User: My target is an adhesin biosynthesis transcription regulatory protein, possibly one domain of it, and my binder is an antibody Fv. Where do they meet?

Target: MNYLVQGNESAARLELLLKLTKIESEDIKAALHDHLVRGFKASHAAHINNVQQQNFVRAYKKLNSIAQIVEQIKELDWAHFKKQI

Starting Fv: VH: QVQLVQSGAEVKKPGSSVKVSCKASGYTDDVSLISWVRQAPGQGLEYLGIIDLYSGKSNYNEKFKGRVTITADKSTSTAYMELSSLRSEDTAVYYCARHPAYFDSDGGDDDVWGQGTMVTVSS VL: DVVMTQSPLSLPVTLGQPASISCRSSQSLDSEFATHYVYWFQQRPGQSPRRLIYEVKNRFSGVPDRFSGSGSGTDFTLKISRVEAEDVGVYYCMQDAQPPLTFGQGTKLEIK

A model of the two together, with the target as the first chain:
Amino acid sequence: MNYLVQGNESAARLELLLKLTKIESEDIKAALHDHLVRGFKASHAAHINNVQQQNFVRAYKKLNSIAQIVEQIKELDWAHFKKQI
Amino acid sequence: QVQLVQSGAEVKKPGSSVKVSCKASGYTDDVSLISWVRQAPGQGLEYLGIIDLYSGKSNYNEKFKGRVTITADKSTSTAYMELSSLRSEDTAVYYCARHPAYFDSDGGDDDVWGQGTMVTVSS
Amino acid sequence: DVVMTQSPLSLPVTLGQPASISCRSSQSLDSEFATHYVYWFQQRPGQSPRRLIYEVKNRFSGVPDRFSGSGSGTDFTLKISRVEAEDVGVYYCMQDAQPPLTFGQGTKLEIK
Repeated sequence: MNYLVQGNESAARLELLLKLTKIESEDIKAALHDHLVRGFKASHAAHINNVQQQNFVRAYKKLNSIAQIVEQIKELDWAHFKKQI
Repeated sequence: QVQLVQSGAEVKKPGSSVKVSCKASGYTDDVSLISWVRQAPGQGLEYLGIIDLYSGKSNYNEKFKGRVTITADKSTSTAYMELSSLRSEDTAVYYCARHPAYFDSDGGDDDVWGQGTMVTVSS
Repeated sequence: DVVMTQSPLSLPVTLGQPASISCRSSQSLDSEFATHYVYWFQQRPGQSPRRLIYEVKNRFSGVPDRFSGSGSGTDFTLKISRVEAEDVGVYYCMQDAQPPLTFGQGTKLEIK
């Protein structure tokens, strides 16, 4: 399930999501930014940043799982809000 | 629309270098990936490398063993490809091309090839 | 490097008849993003290549709907449902999934 879509993220949101991970490689972070914020296809984003495709996929999956958790939290917050209306 | 205009034809001696320019015009502030591809006479297409005009980052086809250098001048929206230690088999038309790097490439993006630059390597 | 092998290399076709060009990769191009990074290009005589198909099956703007692409894994196909005189040229497949980018050898389409 893709909670992080190509070109659909702001730099600010990506930065916050990355703070919730242990991703340390500057090349991988740059590749994620190029893919999710600037809208480069995954193969191009990995390639231009000298990241092997397999490493990029692992990093994306980790970040996507964090994004999933964030959406689940937001859904619980929204359900609570609706009960108060 | 983006247009890619390349520098003119060159005749070079073996062992020398050539530097081909590729100027993008009509381009917005969005960053673009430029690929370099060549075609020897009567032959197919061969990839040389790619550059991100915004960051200046590049990647190369390993076949060229460090003979190729691809750079960018962001202020003029120009990419450069330099091939050194030229051999007769490097005689080809060299193209720059804008590759779709964006999510929304389905209808509005004329991915443009430059007109090509003939490089002839002869003694 | 991923080797892209096209067949046929020469394709004589009668006007109005269908044409089919095959491209096979030396390894699977399947992607976890459910997108295959395979492209088709047309090069008319004396011209630069132009894009026809991106990501296996999607036509670029201005490409007639008689052109279609399909495939997955290692096997990809470009079809022309009814060949017209303007379709003469060389057709290349390209993969963009595994660096370096690699092209097929080309298929020369000619009118009989």

Advisor: At a largely helical site running from Arg38 and Phe40 past Lys41, Ser43, His44 and His47 to Phe56, Tyr60 and Lys61. Binder residues carry H: or L: for heavy or light chain, target residues have no prefix, and each chain is numbered sequentially. All structures and outcomes here are computed, not measured.

User: H:Gly107 has no steady target contact. Would skipping H:G107Y mean missing a better binder?

Advisor: No, predicted binding is about the same. The tyrosine finds no lasting partner either, so the starting design remains the current lead.

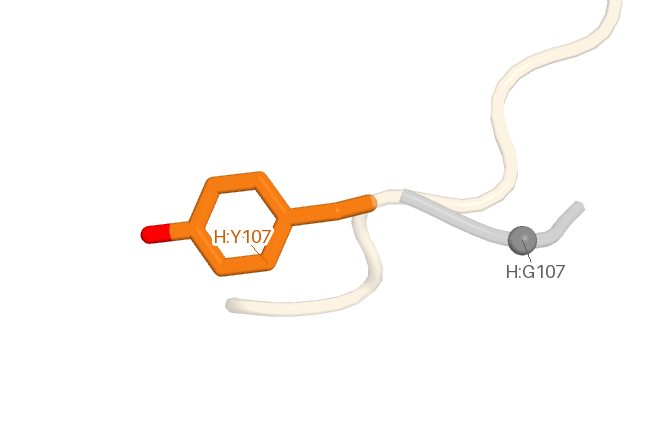
H:G107Y, with no target residue near enough to draw; close-ups show old side chains in gray, new in orange and target residues in blue. In every panel, a dashed line is a polar contact in that particular model; only those that persist from model to model count as bonds in the text.

User: H:Asp52 forms a salt bridge with Arg38 and rests against Phe40; L:Glu32 pairs with Lys61 and touches Val57. Would H:D52I + L:E32D make the complex more or less stable?

Advisor: Far less stable in the prediction, with no reliable pose. Isoleucine cannot form a salt bridge, and the shorter aspartate may miss Lys61; either could be responsible.

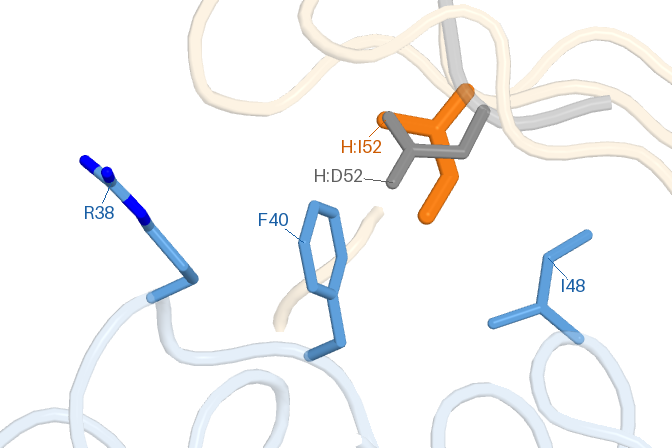
H:D52I with Arg38, Phe40 and Ile48.

User: H:Leu33, in CDR-H1, nestles against Phe40, His44 and Ile48. Should H:L33D + L:E32D, again shortening Lys61's partner, be avoided?

Advisor: Yes, predicted binding drops sharply, and the new contacts are uncertain. A charge on that largely hydrophobic patch is probably costly, though this round cannot separate the mutations.

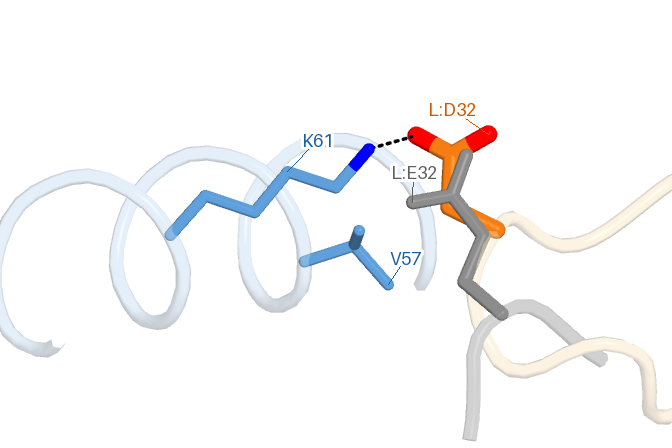
L:E32D with Val57 and Lys61.

User: Does H:L33E alone, facing that same patch, make the association less stable?

Advisor: Yes, the modelled association is far less stable, with no dependable arrangement. Glutamate likely sacrifices leucine's nonpolar packing and resists being buried away from water, as aspartate would.

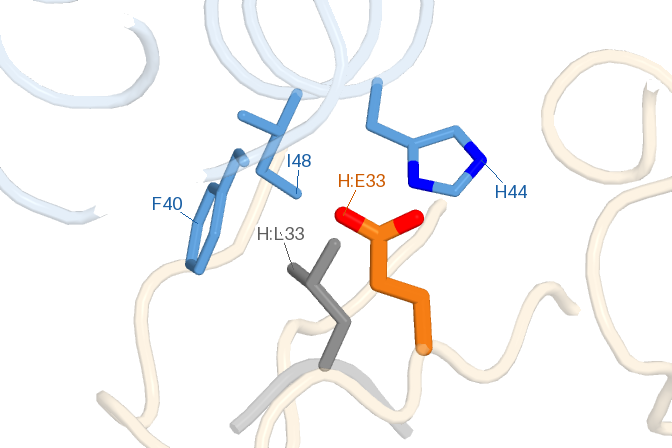
H:L33E with Phe40, His44 and Ile48.

User: H:Val31 grazes Arg38 and Phe40, and H:Phe103 brushes Gly39. Would I lose a better binder by dropping H:V31W + H:F103S?

Advisor: No, it is expected to bind about equally. Neither replacement holds a contact, suggesting both positions are peripheral.

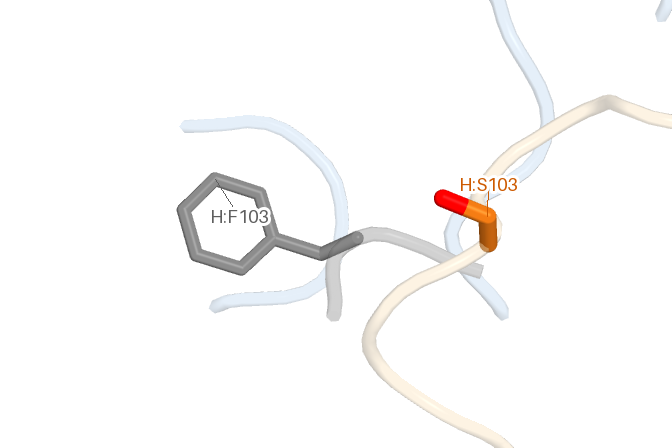
H:F103S, with the old binder overlaid on the new pose and no target residue near enough to draw.

User: H:Pro100, in CDR-H3, lightly touches Lys41 and His44. Is the complex more or less stable with H:P100Q?

Advisor: About equally stable, as modelled. Glutamine makes no steady contact, and a new hydrogen bond from L:Asp96 to Ser43 apparently adds little.

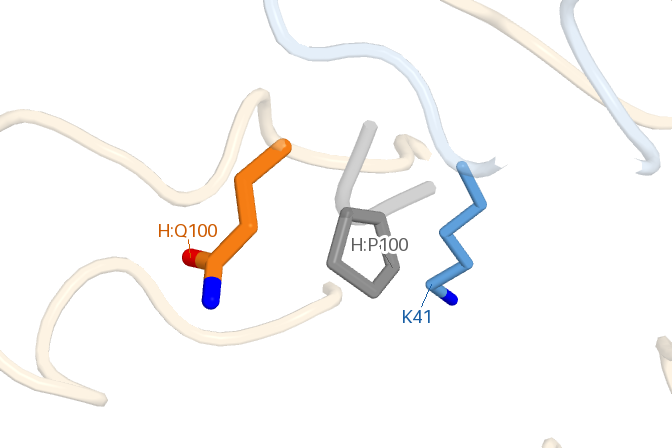
H:P100Q with Lys41.

User: H:Asn59 lies against His47 and hydrogen-bonds to its backbone and to Asn50. Should I avoid H:D52V + H:N59S, which also replaces Arg38's partner?

Advisor: Yes, computed binding falls steeply, leaving no trustworthy pose. Valine lacks the charge and serine may be too short for those hydrogen bonds, but their shares are unknown.

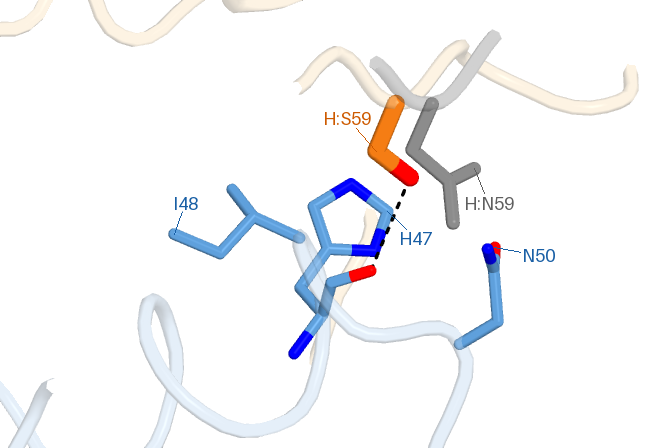
H:N59S with His47, Ile48 and Asn50.

User: H:Ile50, in CDR-H2, just reaches His47 and Ile48. Does H:I50F destabilize the association?

Advisor: Yes, greatly, according to the prediction. No clear pose shows why, but a rigid aromatic ring may crowd a space that accommodates isoleucine.

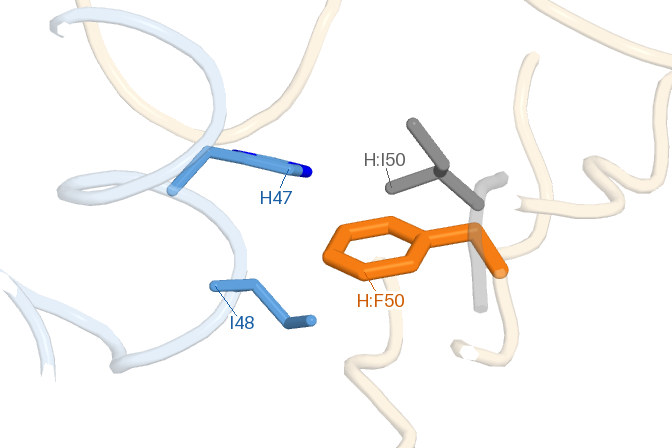
H:I50F with His47 and Ile48.

User: H:Ala101 skims Lys41 and His44. If I leave out H:A101W, am I missing a better binder?

Advisor: No, predicted binding hardly moves. Tryptophan does settle against His44, so there seems to be room for bulk but little reward.

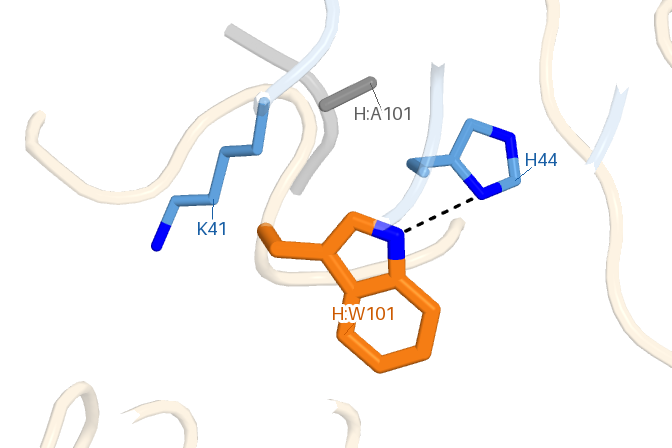
H:A101W with Lys41 and His44, the old binder overlaid on the new pose.

User: H:Lys57 hydrogen-bonds to Asn49, while H:Ser58 grazes Ile48 and Asn50. Would H:K57I + H:S58G give a more or less stable complex?

Advisor: A less stable one is predicted, and its geometry is uncertain. Isoleucine cannot make lysine's hydrogen bond and glycine may loosen CDR-H2; either could contribute.

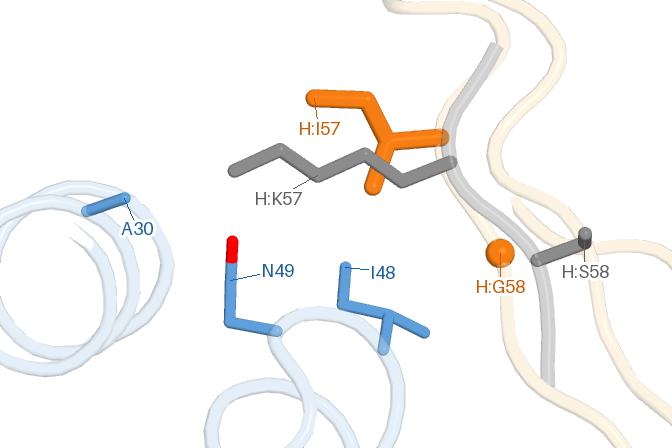
H:K57I + H:S58G with Ala30, Ile48 and Asn49.

User: Back to H:Val31, at the fringe of Arg38 and Phe40. Should H:V31N be avoided?

Advisor: Not necessarily; it is predicted to be neutral. Asparagine brushes the same residues. H:Asp52 no longer sits close to the like-charged Asp34, without evident benefit.

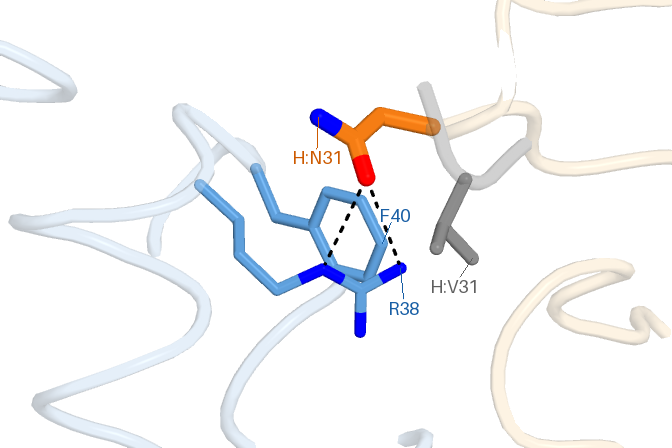
H:V31N with Arg38 and Phe40.

User: L:Glu55 scarcely reaches Lys41, while H:Leu33 sits on the Phe40 patch. Does H:L33E + L:E55W make the association less stable?

Advisor: Yes, computed stability is far lower, with no reliable pose. H:L33E alone does similar damage, so this round says little about the tryptophan.

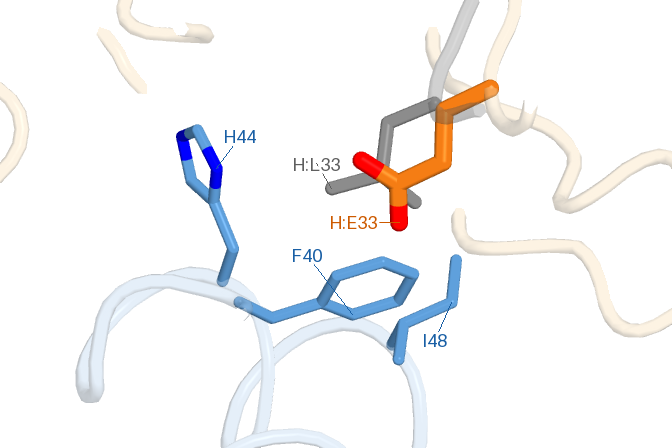
H:L33E with Phe40, His44 and Ile48, the variant overlaid on the earlier design's pose.

User: H:D52F changes only the aspartate touching Arg38 and Phe40. Would dropping it cost me a better binder?

Advisor: No, drop it; predicted binding declines sharply and the pose is unresolved. All three variants with a hydrophobic residue here fare badly, consistent with a need for the Arg38 salt bridge. The current lead is still the starting design.

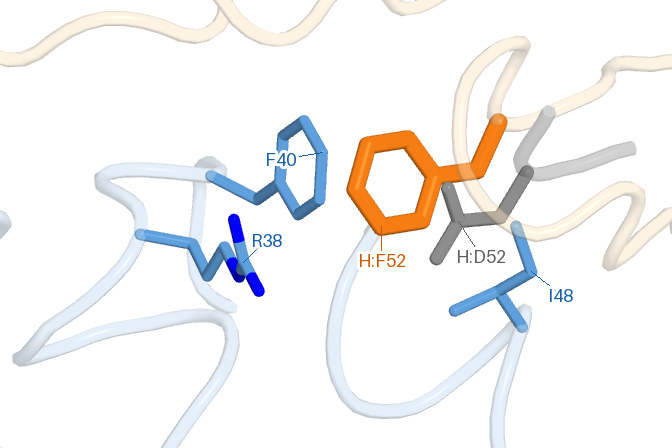
H:D52F with Arg38, Phe40 and Ile48.

User: In CDR-L1, L:Phe33 lies against Ala42, Phe56, Val57 and Tyr60, while L:Ala34 has no steady partner. Is the complex more or less stable with L:F33L + L:A34D?

Advisor: More stable in the prediction, and this becomes the current lead. Leucine keeps the same hydrophobic neighbors. L:Asp34 fits against Lys41 and Ala42, hydrogen-bonding to the backbones of Ala42 and Ser43 and to the Ser43 side chain. Lys41 gains a backbone hydrogen bond from L:His36 but loses its packing with L:Tyr37 and its bond to L:Tyr39. The new polar network plausibly helps, though neither mutation is tested alone.

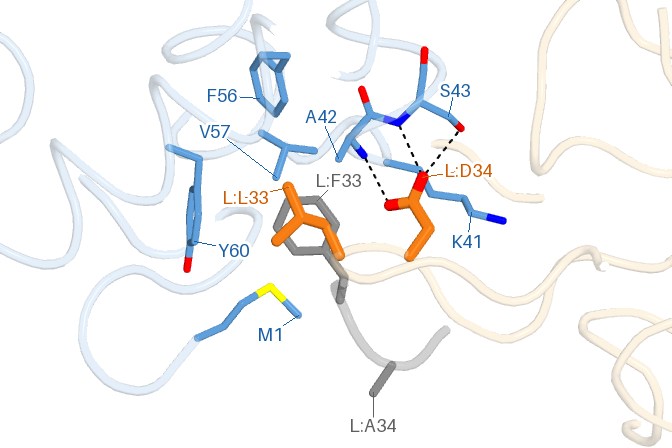
L:F33L + L:A34D with Lys41, Ala42, Ser43, Phe56, Val57 and Tyr60.

User: In that lead, L:Pro99 of CDR-L3 rests on Ser43 and His47. Should L:P99M be avoided?

Advisor: No, it greatly boosts predicted binding and is carried forward. Methionine keeps both contacts and adds His44. The L:Ala97 backbone now hydrogen-bonds to Gln53, and L:Tyr39 regains its bond to Lys41. The longer side chain probably fits this surface better, and removing proline may let the loop adjust.

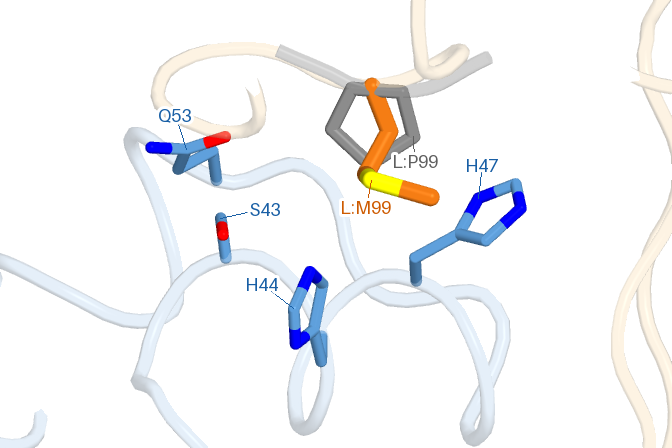
L:P99M with Ser43, His44, His47 and Gln53.

User: Which design is best overall?

Advisor: The one carrying L:F33L + L:A34D + L:P99M. It is predicted to bind far better than the start, with moderate confidence in the modelled interface.

Final Fv: VH: QVQLVQSGAEVKKPGSSVKVSCKASGYTDDVSLISWVRQAPGQGLEYLGIIDLYSGKSNYNEKFKGRVTITADKSTSTAYMELSSLRSEDTAVYYCARHPAYFDSDGGDDDVWGQGTMVTVSS VL: DVVMTQSPLSLPVTLGQPASISCRSSQSLDSELDTHYVYWFQQRPGQSPRRLIYEVKNRFSGVPDRFSGSGSGTDFTLKISRVEAEDVGVYYCMQDAQMPLTFGQGTKLEIK

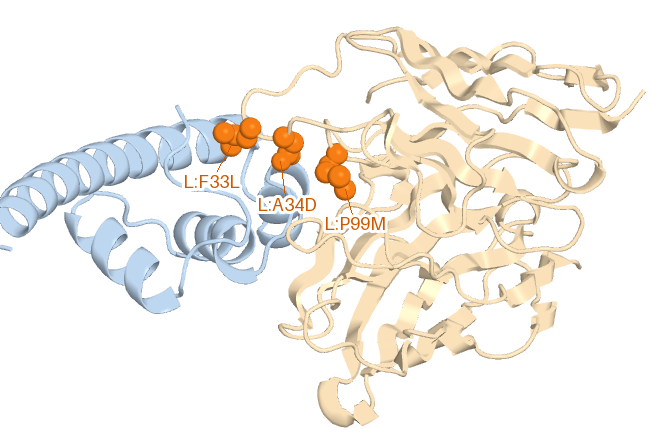
The whole final complex, target pale blue and binder pale orange, with side chains that differ from the start as orange spheres.

User: What does this target want from a binder?

Advisor: On the heavy chain, the predictions favor keeping nonpolar H:Leu33 against Phe40, acidic H:Asp52 opposite Arg38 and aliphatic H:Ile50 beside Ile48. They disfavor acids at H:Leu33, hydrophobic replacements for H:Asp52 and phenylalanine at H:Ile50. Polar H:Lys57 and H:Asn59, and L:Glu32 opposite Lys61, also seem worth keeping, though that evidence comes from paired mutations. The changes tried at H:Val31 and in CDR-H3 offer little.

The predicted gains lie on the light chain, around Lys41 to His47. They favor hydrophobic L:Leu33 on the Phe56 patch together with a hydrogen-bond acceptor, L:Asp34, at the Ala42 and Ser43 backbone, and flexible, nonpolar L:Met99 across Ser43, His44 and His47.